Substitutions in a nanobody against an anti-sigma factor antagonist

The target, an anti-sigma factor antagonist from unclassified Acidobacteriota: MSLDIKSREERGVTVVVPRGRLTLDYGSRLHDEVKRVVEGGARRVLIDLSAVDYVDSHGLGQMVACQTTLRRHEGQLRFAGLNEKVHRLMEMTSIPRILQFDSDLPTGLSKLAGTA

The starting nanobody, numbered sequentially along the chain: QVQLQESGGGLEQPGGSLRLSCATSGVTGIIEFVGWYRQAPGKQRELVATFLGERTTYYADFVEGRFTISRDNAKNTVYLQMNGLRPEDTAVYYCHAVEEDRETLELYQYWGQGTQVTVSS

In silico complex, binder last:
Amino acid sequence: MSLDIKSREERGVTVVVPRGRLTLDYGSRLHDEVKRVVEGGARRVLIDLSAVDYVDSHGLGQMVACQTTLRRHEGQLRFAGLNEKVHRLMEMTSIPRILQFDSDLPTGLSKLAGTA
Amino acid sequence: QVQLQESGGGLEQPGGSLRLSCATSGVTGIIEFVGWYRQAPGKQRELVATFLGERTTYYADFVEGRFTISRDNAKNTVYLQMNGLRPEDTAVYYCHAVEEDRETLELYQYWGQGTQVTVSS
Repeated sequence: MSLDIKSREERGVTVVVPRGRLTLDYGSRLHDEVKRVVEGGARRVLIDLSAVDYVDSHGLGQMVACQTTLRRHEGQLRFAGLNEKVHRLMEMTSIPRILQFDSDLPTGLSKLAGTA
Repeated sequence: QVQLQESGGGLEQPGGSLRLSCATSGVTGIIEFVGWYRQAPGKQRELVATFLGERTTYYADFVEGRFTISRDNAKNTVYLQMNGLRPEDTAVYYCHAVEEDRETLELYQYWGQGTQVTVSS
């Protein structure tokens, strides 16, 4: 089991693509990559979850930390690709909706690029 | 089956402090969330603070830095340190946990019976 994270630019949006598992075993790698791109100037960030095959509450915690980072820098963060376990966890905890999910990458990308 | 037992509630003055404890037992799966909710009379239950997994914490906006969630895994206990108490913090505080079954991966939630916190006006 592994985690690989790559980033690219598209239409003024930084697209961060984790592949594999978002779990405790991989520490804060997702949040670290988001911090790196934000320090490099990114302010519109889309995380594409379509290649993530497992998320636990640690992974959800990283997603929340990413939102906090973008909020601090007055940026925007969206997630593409709904993970069913994340959805169930959000429903059960009643955590205020602070994460913006889109059904797919093109939808999320259009919403972030359209805010220019 | 997960059992949650709260303690540490009581009567306090504005600006005072309380520390709530939630003892956890009967865990056979993986605890995905464990944290604190509150319910004032006539209001809906609302999230105060929770762990997301082992280390990440989330706080509701109304906490405004006054409360701190912590845990002692050796004692299977989660705490809520409440400082700067205000009359509007008066509520029953509930411990809440979400457990994932190791084999079926089903999620189950559990609630304690609650502990009363009263802050005089």

All structures and outcomes here were predicted by computation, and none was measured.

The first candidate was Glu32Asp/Val98Arg. Glu32, in the binder's CDR1, hydrogen-bonded to target Ser57 and formed a salt bridge with Lys85, while Val98 in CDR3 rested against target Met92. The pair was computed to be unfavorable, and the complex could not be reliably modelled. Aspartate may have been too short for glutamate's partners, or arginine too polar beside methionine.

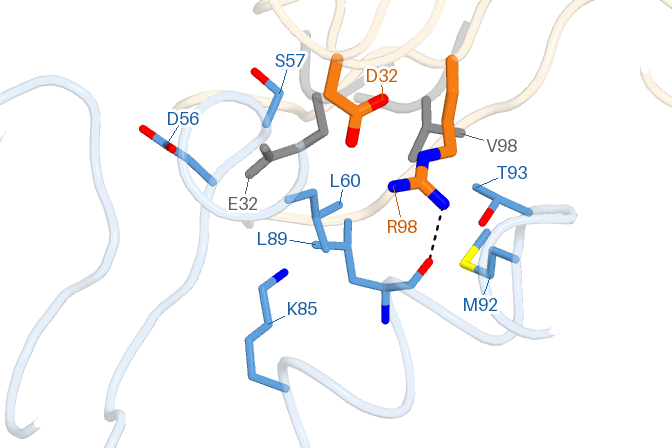
Glu32Asp/Val98Arg near target Ser57, Lys85 and Met92, with old side chains gray, new ones orange and target residues blue. Throughout, dashed lines are the polar contacts of just the one model drawn; the description keeps to bonds found in a majority of the models.

Leu52Arg/Gly53Thr altered CDR2, where leucine lay against target Gly61 and Val64 and the glycine backbone hydrogen-bonded to Ser57. This was computed to be unfavorable, with no dependable placement of the nanobody. A charge on that nonpolar stretch of helix could have been costly, as could a branched residue replacing glycine.

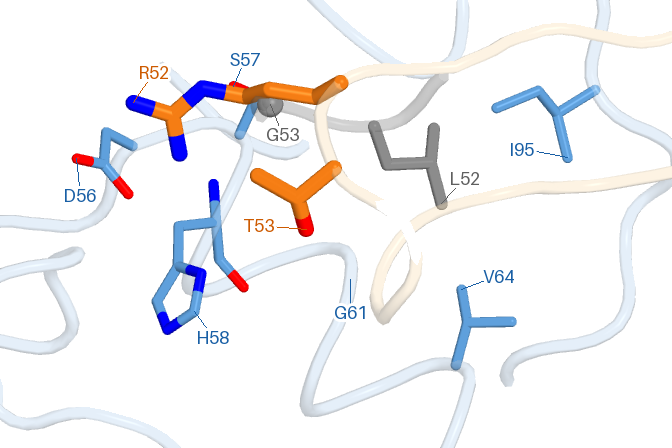
Leu52Arg/Gly53Thr, laid onto the earlier design's pose, near target Ser57, Gly61 and Val64.

Glu32Tyr/Arg55Ile/Gln109Tyr replaced the partner of target Ser57 and Lys85, a CDR2 arginine that grazed target Leu24 and His58, and a CDR3 glutamine touching Met92. The combination was computed to be unfavorable. Its binding geometry was too uncertain to show which substitution mattered.

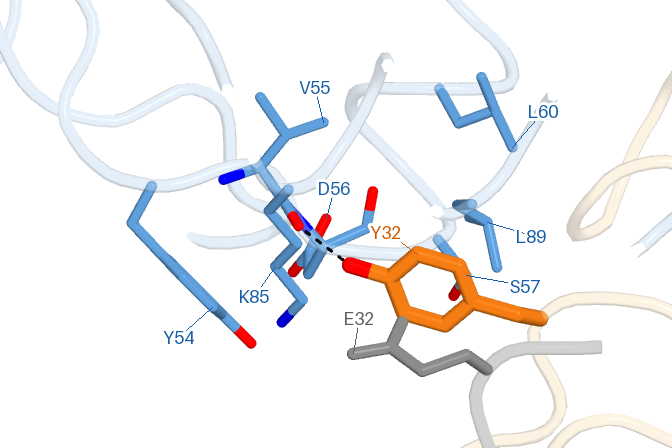
Glu32Tyr near target Asp56, Ser57, Lys85 and Leu89.

In Gly53Thr/Tyr58Met/Gln109Tyr, the outgoing glycine bonded to target Ser57, the CDR2 tyrosine covered Val64 and Ile98, and the glutamine met Met92. Computed to be unfavorable, this candidate also lacked a trustworthy structure. Losing a broad ring was one possible cost, but both other substitutions had already appeared in unfavorable candidates.

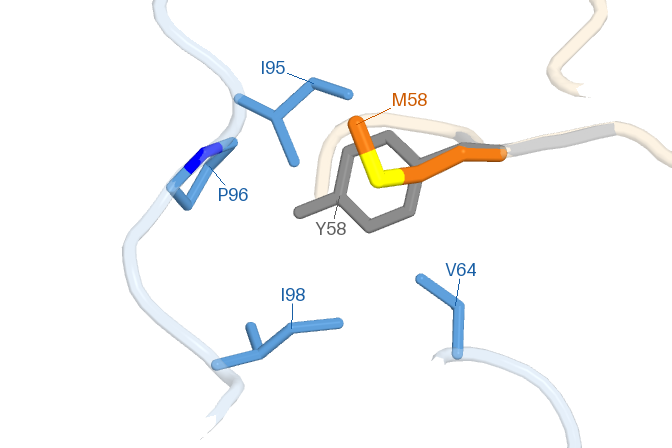
Tyr58Met, laid onto the earlier design's pose, near target Val64 and Ile98.

Glu32Asn/Leu52Arg/Tyr58Trp changed the polar link to target Ser57 and Lys85 along with the leucine and tyrosine flanking target Val64. The result was computed to be unfavorable, and the arrangement of the complex remained unresolved. Arginine at 52 was again a suspect, though asparagine also gave up the charge needed for a salt bridge.

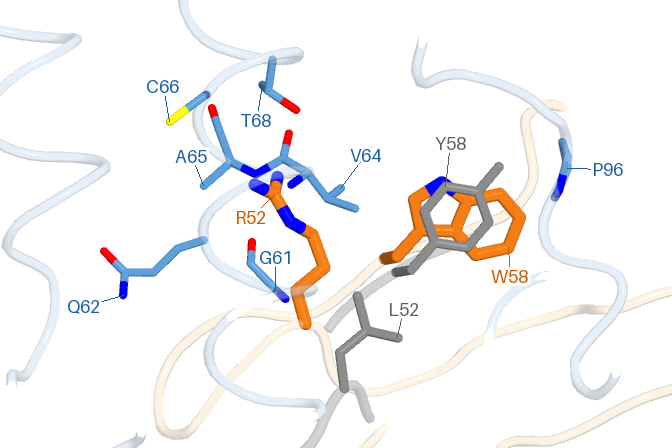
Leu52Arg and Tyr58Trp, laid onto the earlier design's pose, near target Gly61, Val64 and Ala65.

Next came Leu52Gln/Tyr108Trp. The leucine contacted target Gly61 and Val64, whereas Tyr108 in CDR3 only brushed Met92. The pair was computed to be unfavorable and gave no reliable model. Since Tyr108 was peripheral, the likelier explanation was that position 52 needed a hydrophobic side chain, even an uncharged amide being a poor match.

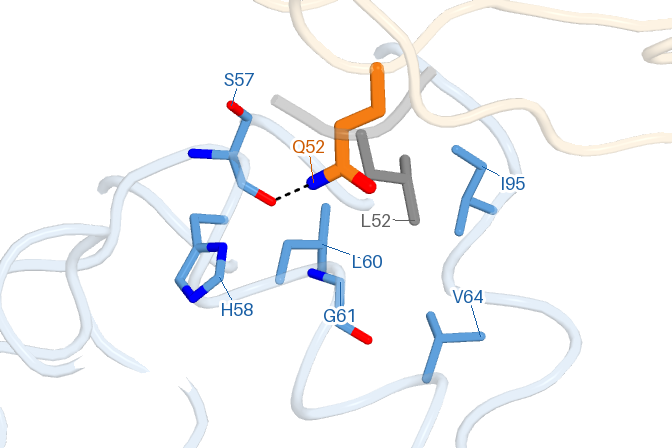
Leu52Gln near target Leu60, Gly61 and Val64.

Val98Ile/Gln109Glu changed CDR3 residues that both leaned on target Met92. It was computed to be about neutral, so the starting design remained the running best. Isoleucine kept Met92 and reached target Leu89, and glutamate kept the glutamine's contact. Such modest changes of shape apparently left the fit much as it was.

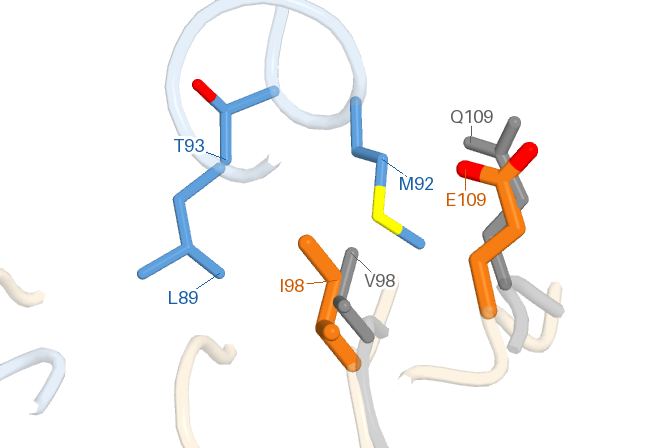
Val98Ile/Gln109Glu near target Leu89, Met92 and Thr93.

Glu32Phe/Gly53Asn replaced both the glutamate that engaged target Ser57 and Lys85 and the glycine bonded to Ser57. This too was computed to be roughly neutral and was not kept. Phe32 spread over target Asp56, Ser57, Lys85 and Leu89, while Asn53 bonded to the Ser57 backbone and touched His58. The new packing may have been offset by losses, including the salt bridge and the bond from framework Tyr37 to target Thr93.

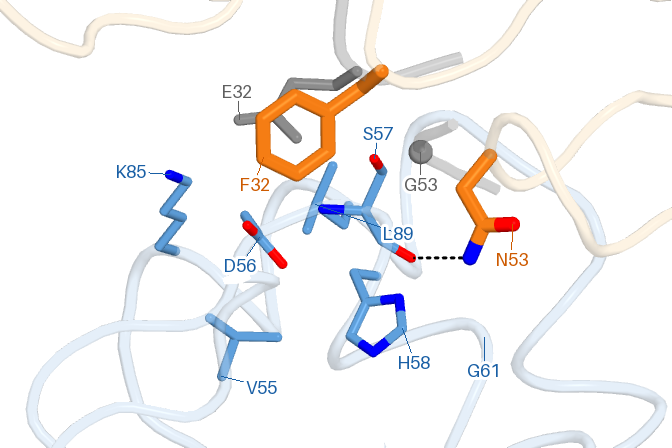
Glu32Phe/Gly53Asn near target Asp56, Ser57, His58, Lys85 and Leu89.

The candidate Phe33Arg/Tyr58Phe/Leu107Val involved all the CDRs. Phe33 sat among target Ser57, Leu60, Leu89, Thr93 and Ile95, Tyr58 lay on Val64 and Ile98, and Leu107 met Arg88, Leu89 and Met92. It was computed to be unfavorable, without a credible docked structure. Removing so much hydrophobic surface with nothing to compensate may have been responsible.

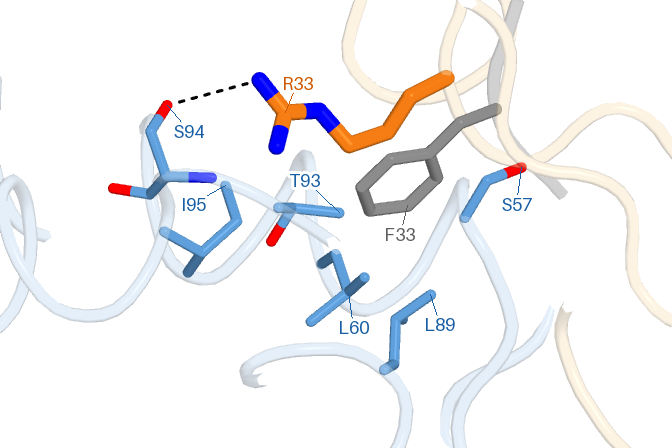
Phe33Arg near target Leu60, Leu89, Thr93 and Ile95.

Phe33Glu/Leu52Phe changed that same CDR1 ring, between target Leu60, Leu89 and Ile95, and the leucine on Gly61 and Val64. The pair was computed to be strongly favorable and became the running best. The nanobody shifted, with Phe52 now covering target Leu60, Val64, Ile95 and Ile98, and Glu33 hydrogen-bonding to the side chain and backbone of Ser94. Framework Tyr37 reached target Arg97 and Leu47 reached Ser94 and Ile98, while Glu32 lost its salt bridge and part of its bonding to Ser57. The new ring seemed to take over much of the old one's hydrophobic role, freeing position 33 for polar contacts, so the substitutions may have depended on each other.

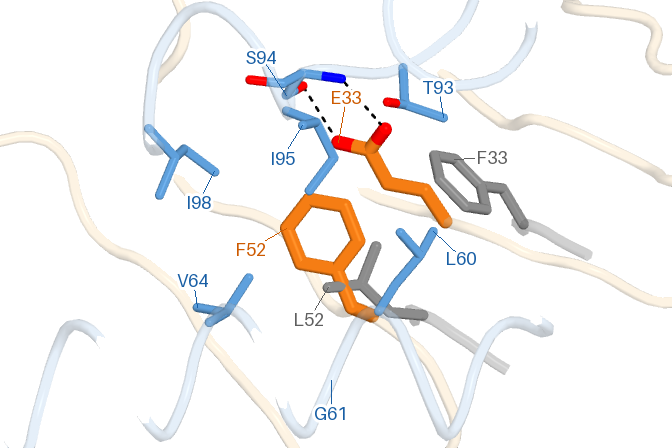
Leu52Phe and Phe33Glu near target Leu60, Val64, Ser94, Ile95 and Ile98.

On this background, Tyr58Val/Gln109Met replaced a tyrosine now resting on target Ile98 and the glutamine on Met92. It was computed to be strongly unfavorable. Yet Val58 touched target Val64 and Ile98, and Met109 kept Met92, so the contacts did not explain the drop. Valine may have covered the surface less fully than a ring.

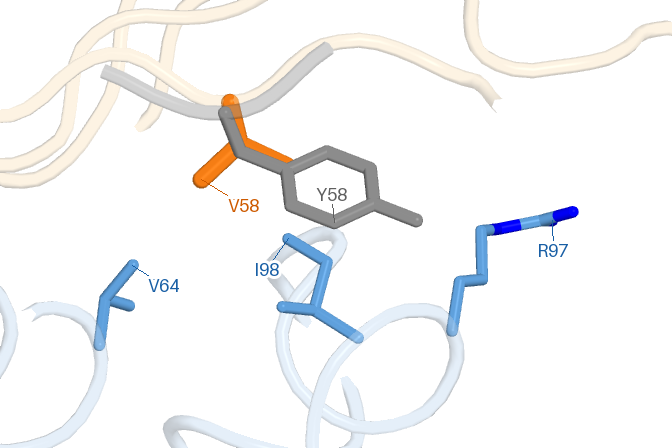
Tyr58Val near target Val64, Arg97 and Ile98.

In Glu33Tyr/Thr56Gln/Glu100Trp, Glu33 had been bonded to target Ser94, CDR2's Thr56 had touched Gly61 and Val64, and CDR3's Glu100 had engaged Tyr54 and Lys85. These substitutions were computed to be markedly unfavorable. Tyr33 bonded only to the backbone of Ser94, Gln56 lost Val64, and Trp100 lay against target Tyr54 and Asp56 but could form no salt bridge. Framework Asp61 also lost its pairing with target Arg71. The added rings probably could not repay these polar losses.

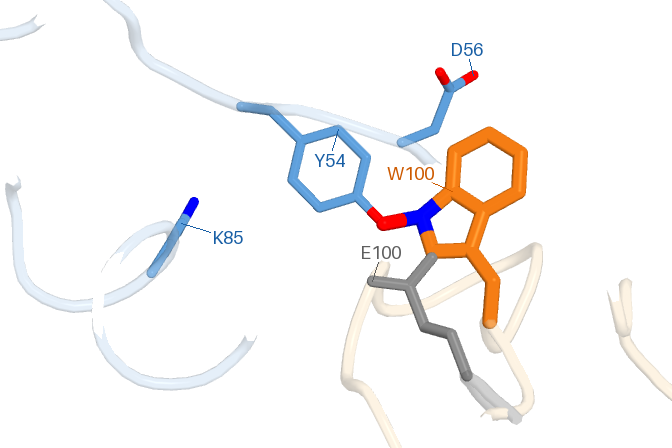
Glu100Trp near target Tyr54, Asp56 and Lys85.

Thr50Val/Thr56Ile changed CDR2 threonines, the first skimming target Ser94 and Ile98, the second seated on Gly61 and Val64. The candidate was computed to be unfavorable. Val50 only grazed Ser94, and Ile56 held Gly61 but not Val64. Like glutamine, isoleucine may have been too long to settle against that part of the helix.

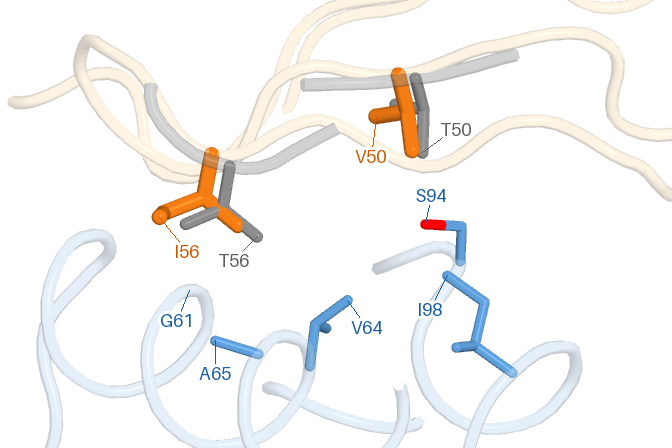
Thr56Ile and Thr50Val near target Gly61, Val64, Ser94 and Ile98.

Glu32Phe/Leu105Gly replaced a glutamate by then engaging only target Ser57 and a CDR3 leucine in marginal contact with Tyr54 and Arg88. Computed to be strongly favorable, it took over as the running best. Phe32 lay across target Asp56, Ser57 and Leu89, while Gly105 made no stable contact. With the salt bridge already gone, the ring presumably cost less than in the earlier neutral candidate, although removing Leu105 may also have helped.

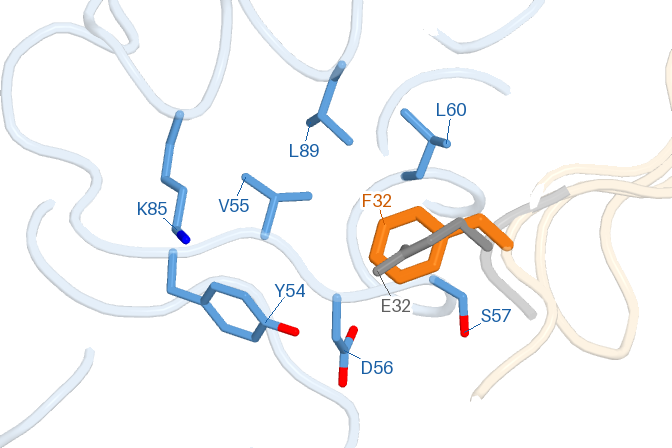
Glu32Phe near target Asp56, Ser57, Leu60 and Leu89.

Phe32Tyr/Gly53Leu added a hydroxyl to the ring on target Asp56, Ser57 and Leu89, and a side chain to a glycine now only just reaching Ser57. The outcome was computed to be unfavorable. Tyr32 hydrogen-bonded to target Ser57 and Lys85 and Leu53 met Leu60, but framework Tyr37 lost its bond to Ser94 and its packing against Arg97. Extra bulk in the loops may have tilted the framework away.

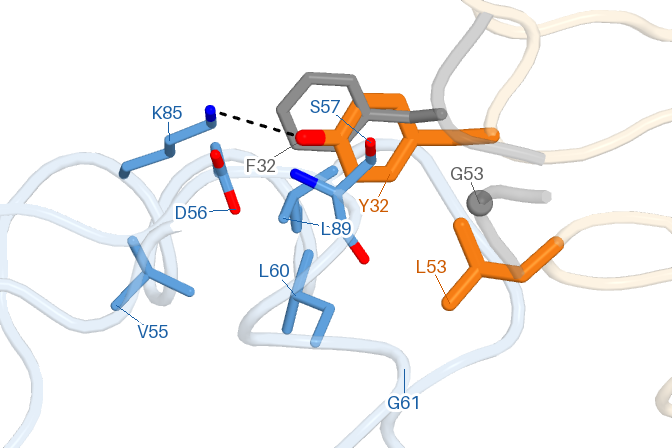
Phe32Tyr/Gly53Leu near target Ser57, Leu60, Lys85 and Leu89.

Thr56Val/Gly105Ser/Gln109Met changed the threonine on target Gly61 and Val64, the glycine without a steady partner, and the glutamine on Met92. It was computed to be favorable and was carried forward as the running best. Val56 and Met109 kept their predecessors' contacts with less polar side chains, the Ser105 backbone bonded to target Arg88, and Phe32 gained Leu60. Valine, nearly threonine's shape, plausibly fitted where longer residues had not. No substitution could be credited alone, but tolerance of Met109 here pointed to Tyr58Val as the earlier liability.

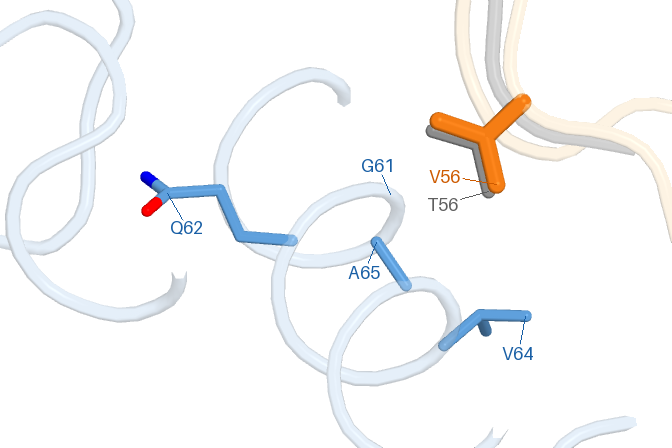
Thr56Val near target Gly61, Val64 and Ala65.

Tyr58Glu/Leu107Val replaced the ring on target Ile98 and the leucine spanning Arg88, Leu89 and Met92. The effect was computed to be heavily unfavorable. Glu58 kept Ile98 and paired with target Arg71, but binder Asp61 lost that same partner, so the salt bridge was merely exchanged. Val107 fell short of Arg88, and Phe52 lost target Leu60. Thinner packing was the likely cost.

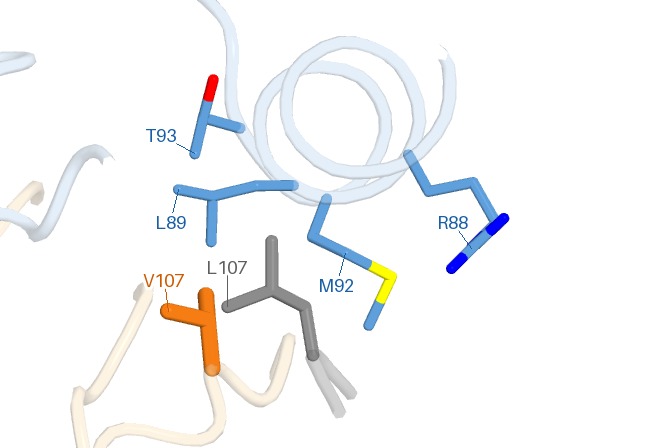
Leu107Val near target Arg88, Leu89 and Met92.

Glu33Leu/Phe52Leu/Met109Gln changed the glutamate bonded to target Ser94, the ring over Leu60, Val64, Ser94, Ile95 and Ile98, and the methionine on Met92. This was computed to be strongly unfavorable. Leu33 scarcely reached target Thr93 and Ile95, Leu52 retained only Val64, and Gln109 stayed on Met92. Binder Tyr37 also let go of Arg97. With no ring at either 33 or 52, the hydrophobic patch was probably left poorly covered.

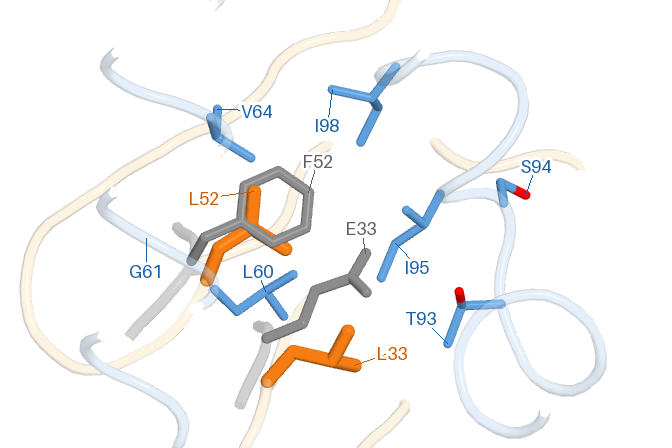
Phe52Leu and Glu33Leu near target Leu60, Val64, Ser94 and Ile95.

In Ile31Thr/Phe32Thr, the CDR1 isoleucine had only skirted target Ser57, while the phenylalanine had covered Asp56, Ser57, Leu60 and Leu89. The pair was computed to be unfavorable. Thr31 stayed marginal and Thr32 held only Ser57, suggesting that losing the ring's reach to the leucines outweighed a new bond from binder Ser105 to target Tyr54.

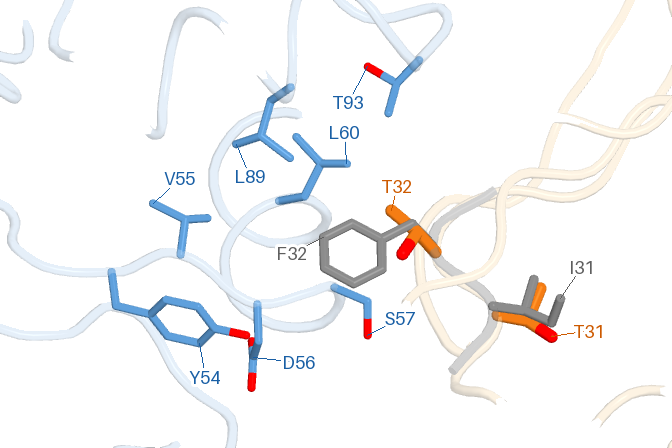
Phe32Thr and Ile31Thr near target Ser57, Leu60 and Leu89.

The best design overall carried Glu32Phe/Phe33Glu/Leu52Phe/Thr56Val/Leu105Ser/Gln109Met. It was computed to be far more favorable than the start, and its interface was modelled with confidence.

Its sequence: QVQLQESGGGLEQPGGSLRLSCATSGVTGIIFEVGWYRQAPGKQRELVATFFGERVTYYADFVEGRFTISRDNAKNTVYLQMNGLRPEDTAVYYCHAVEEDRETSELYMYWGQGTQVTVSS

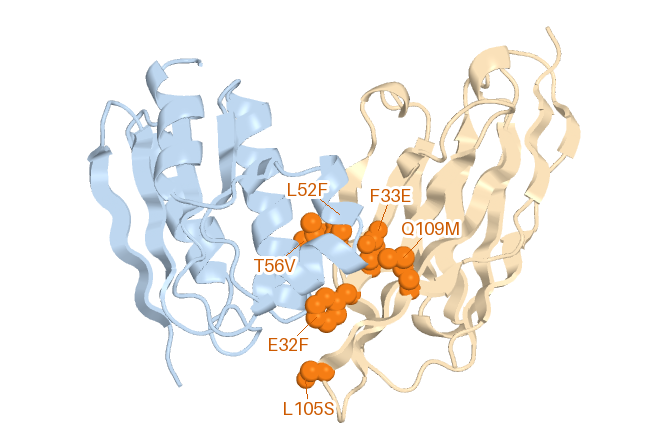
The whole final complex, with the target pale blue, the binder pale orange and side chains that differ from the start as orange spheres.

For this target, the predictions favored hydrophobic coverage of a mostly helical surface. That meant phenylalanine at binder position 52 over target Leu60, Val64, Ile95 and Ile98, another at 32 reaching Leu60 and Leu89, a compact valine at 56 against Gly61 and Val64, and Tyr58 on Ile98. In CDR3, nonpolar Val98, Leu107 and Met109 surrounded target Met92. Polar partners were favored around that core, with binder Glu33 and Tyr37 bonding to target Ser94, Tyr37 and the Arg45 backbone to Arg97, Asp61 pairing with Arg71, Glu100 engaging Tyr54 and Arg88, and the Ser105 backbone also holding Arg88.

The predictions argued against polar residues at binder position 52, longer side chains at 56, replacing Tyr58, shortening Leu107, or giving up Glu33 once Phe52 was in place, and no replacement for Gly53 appeared in an improved design. These lessons all came from combined substitutions, but together they favored keeping the core covered and the framework engaged over adding a local contact at their expense.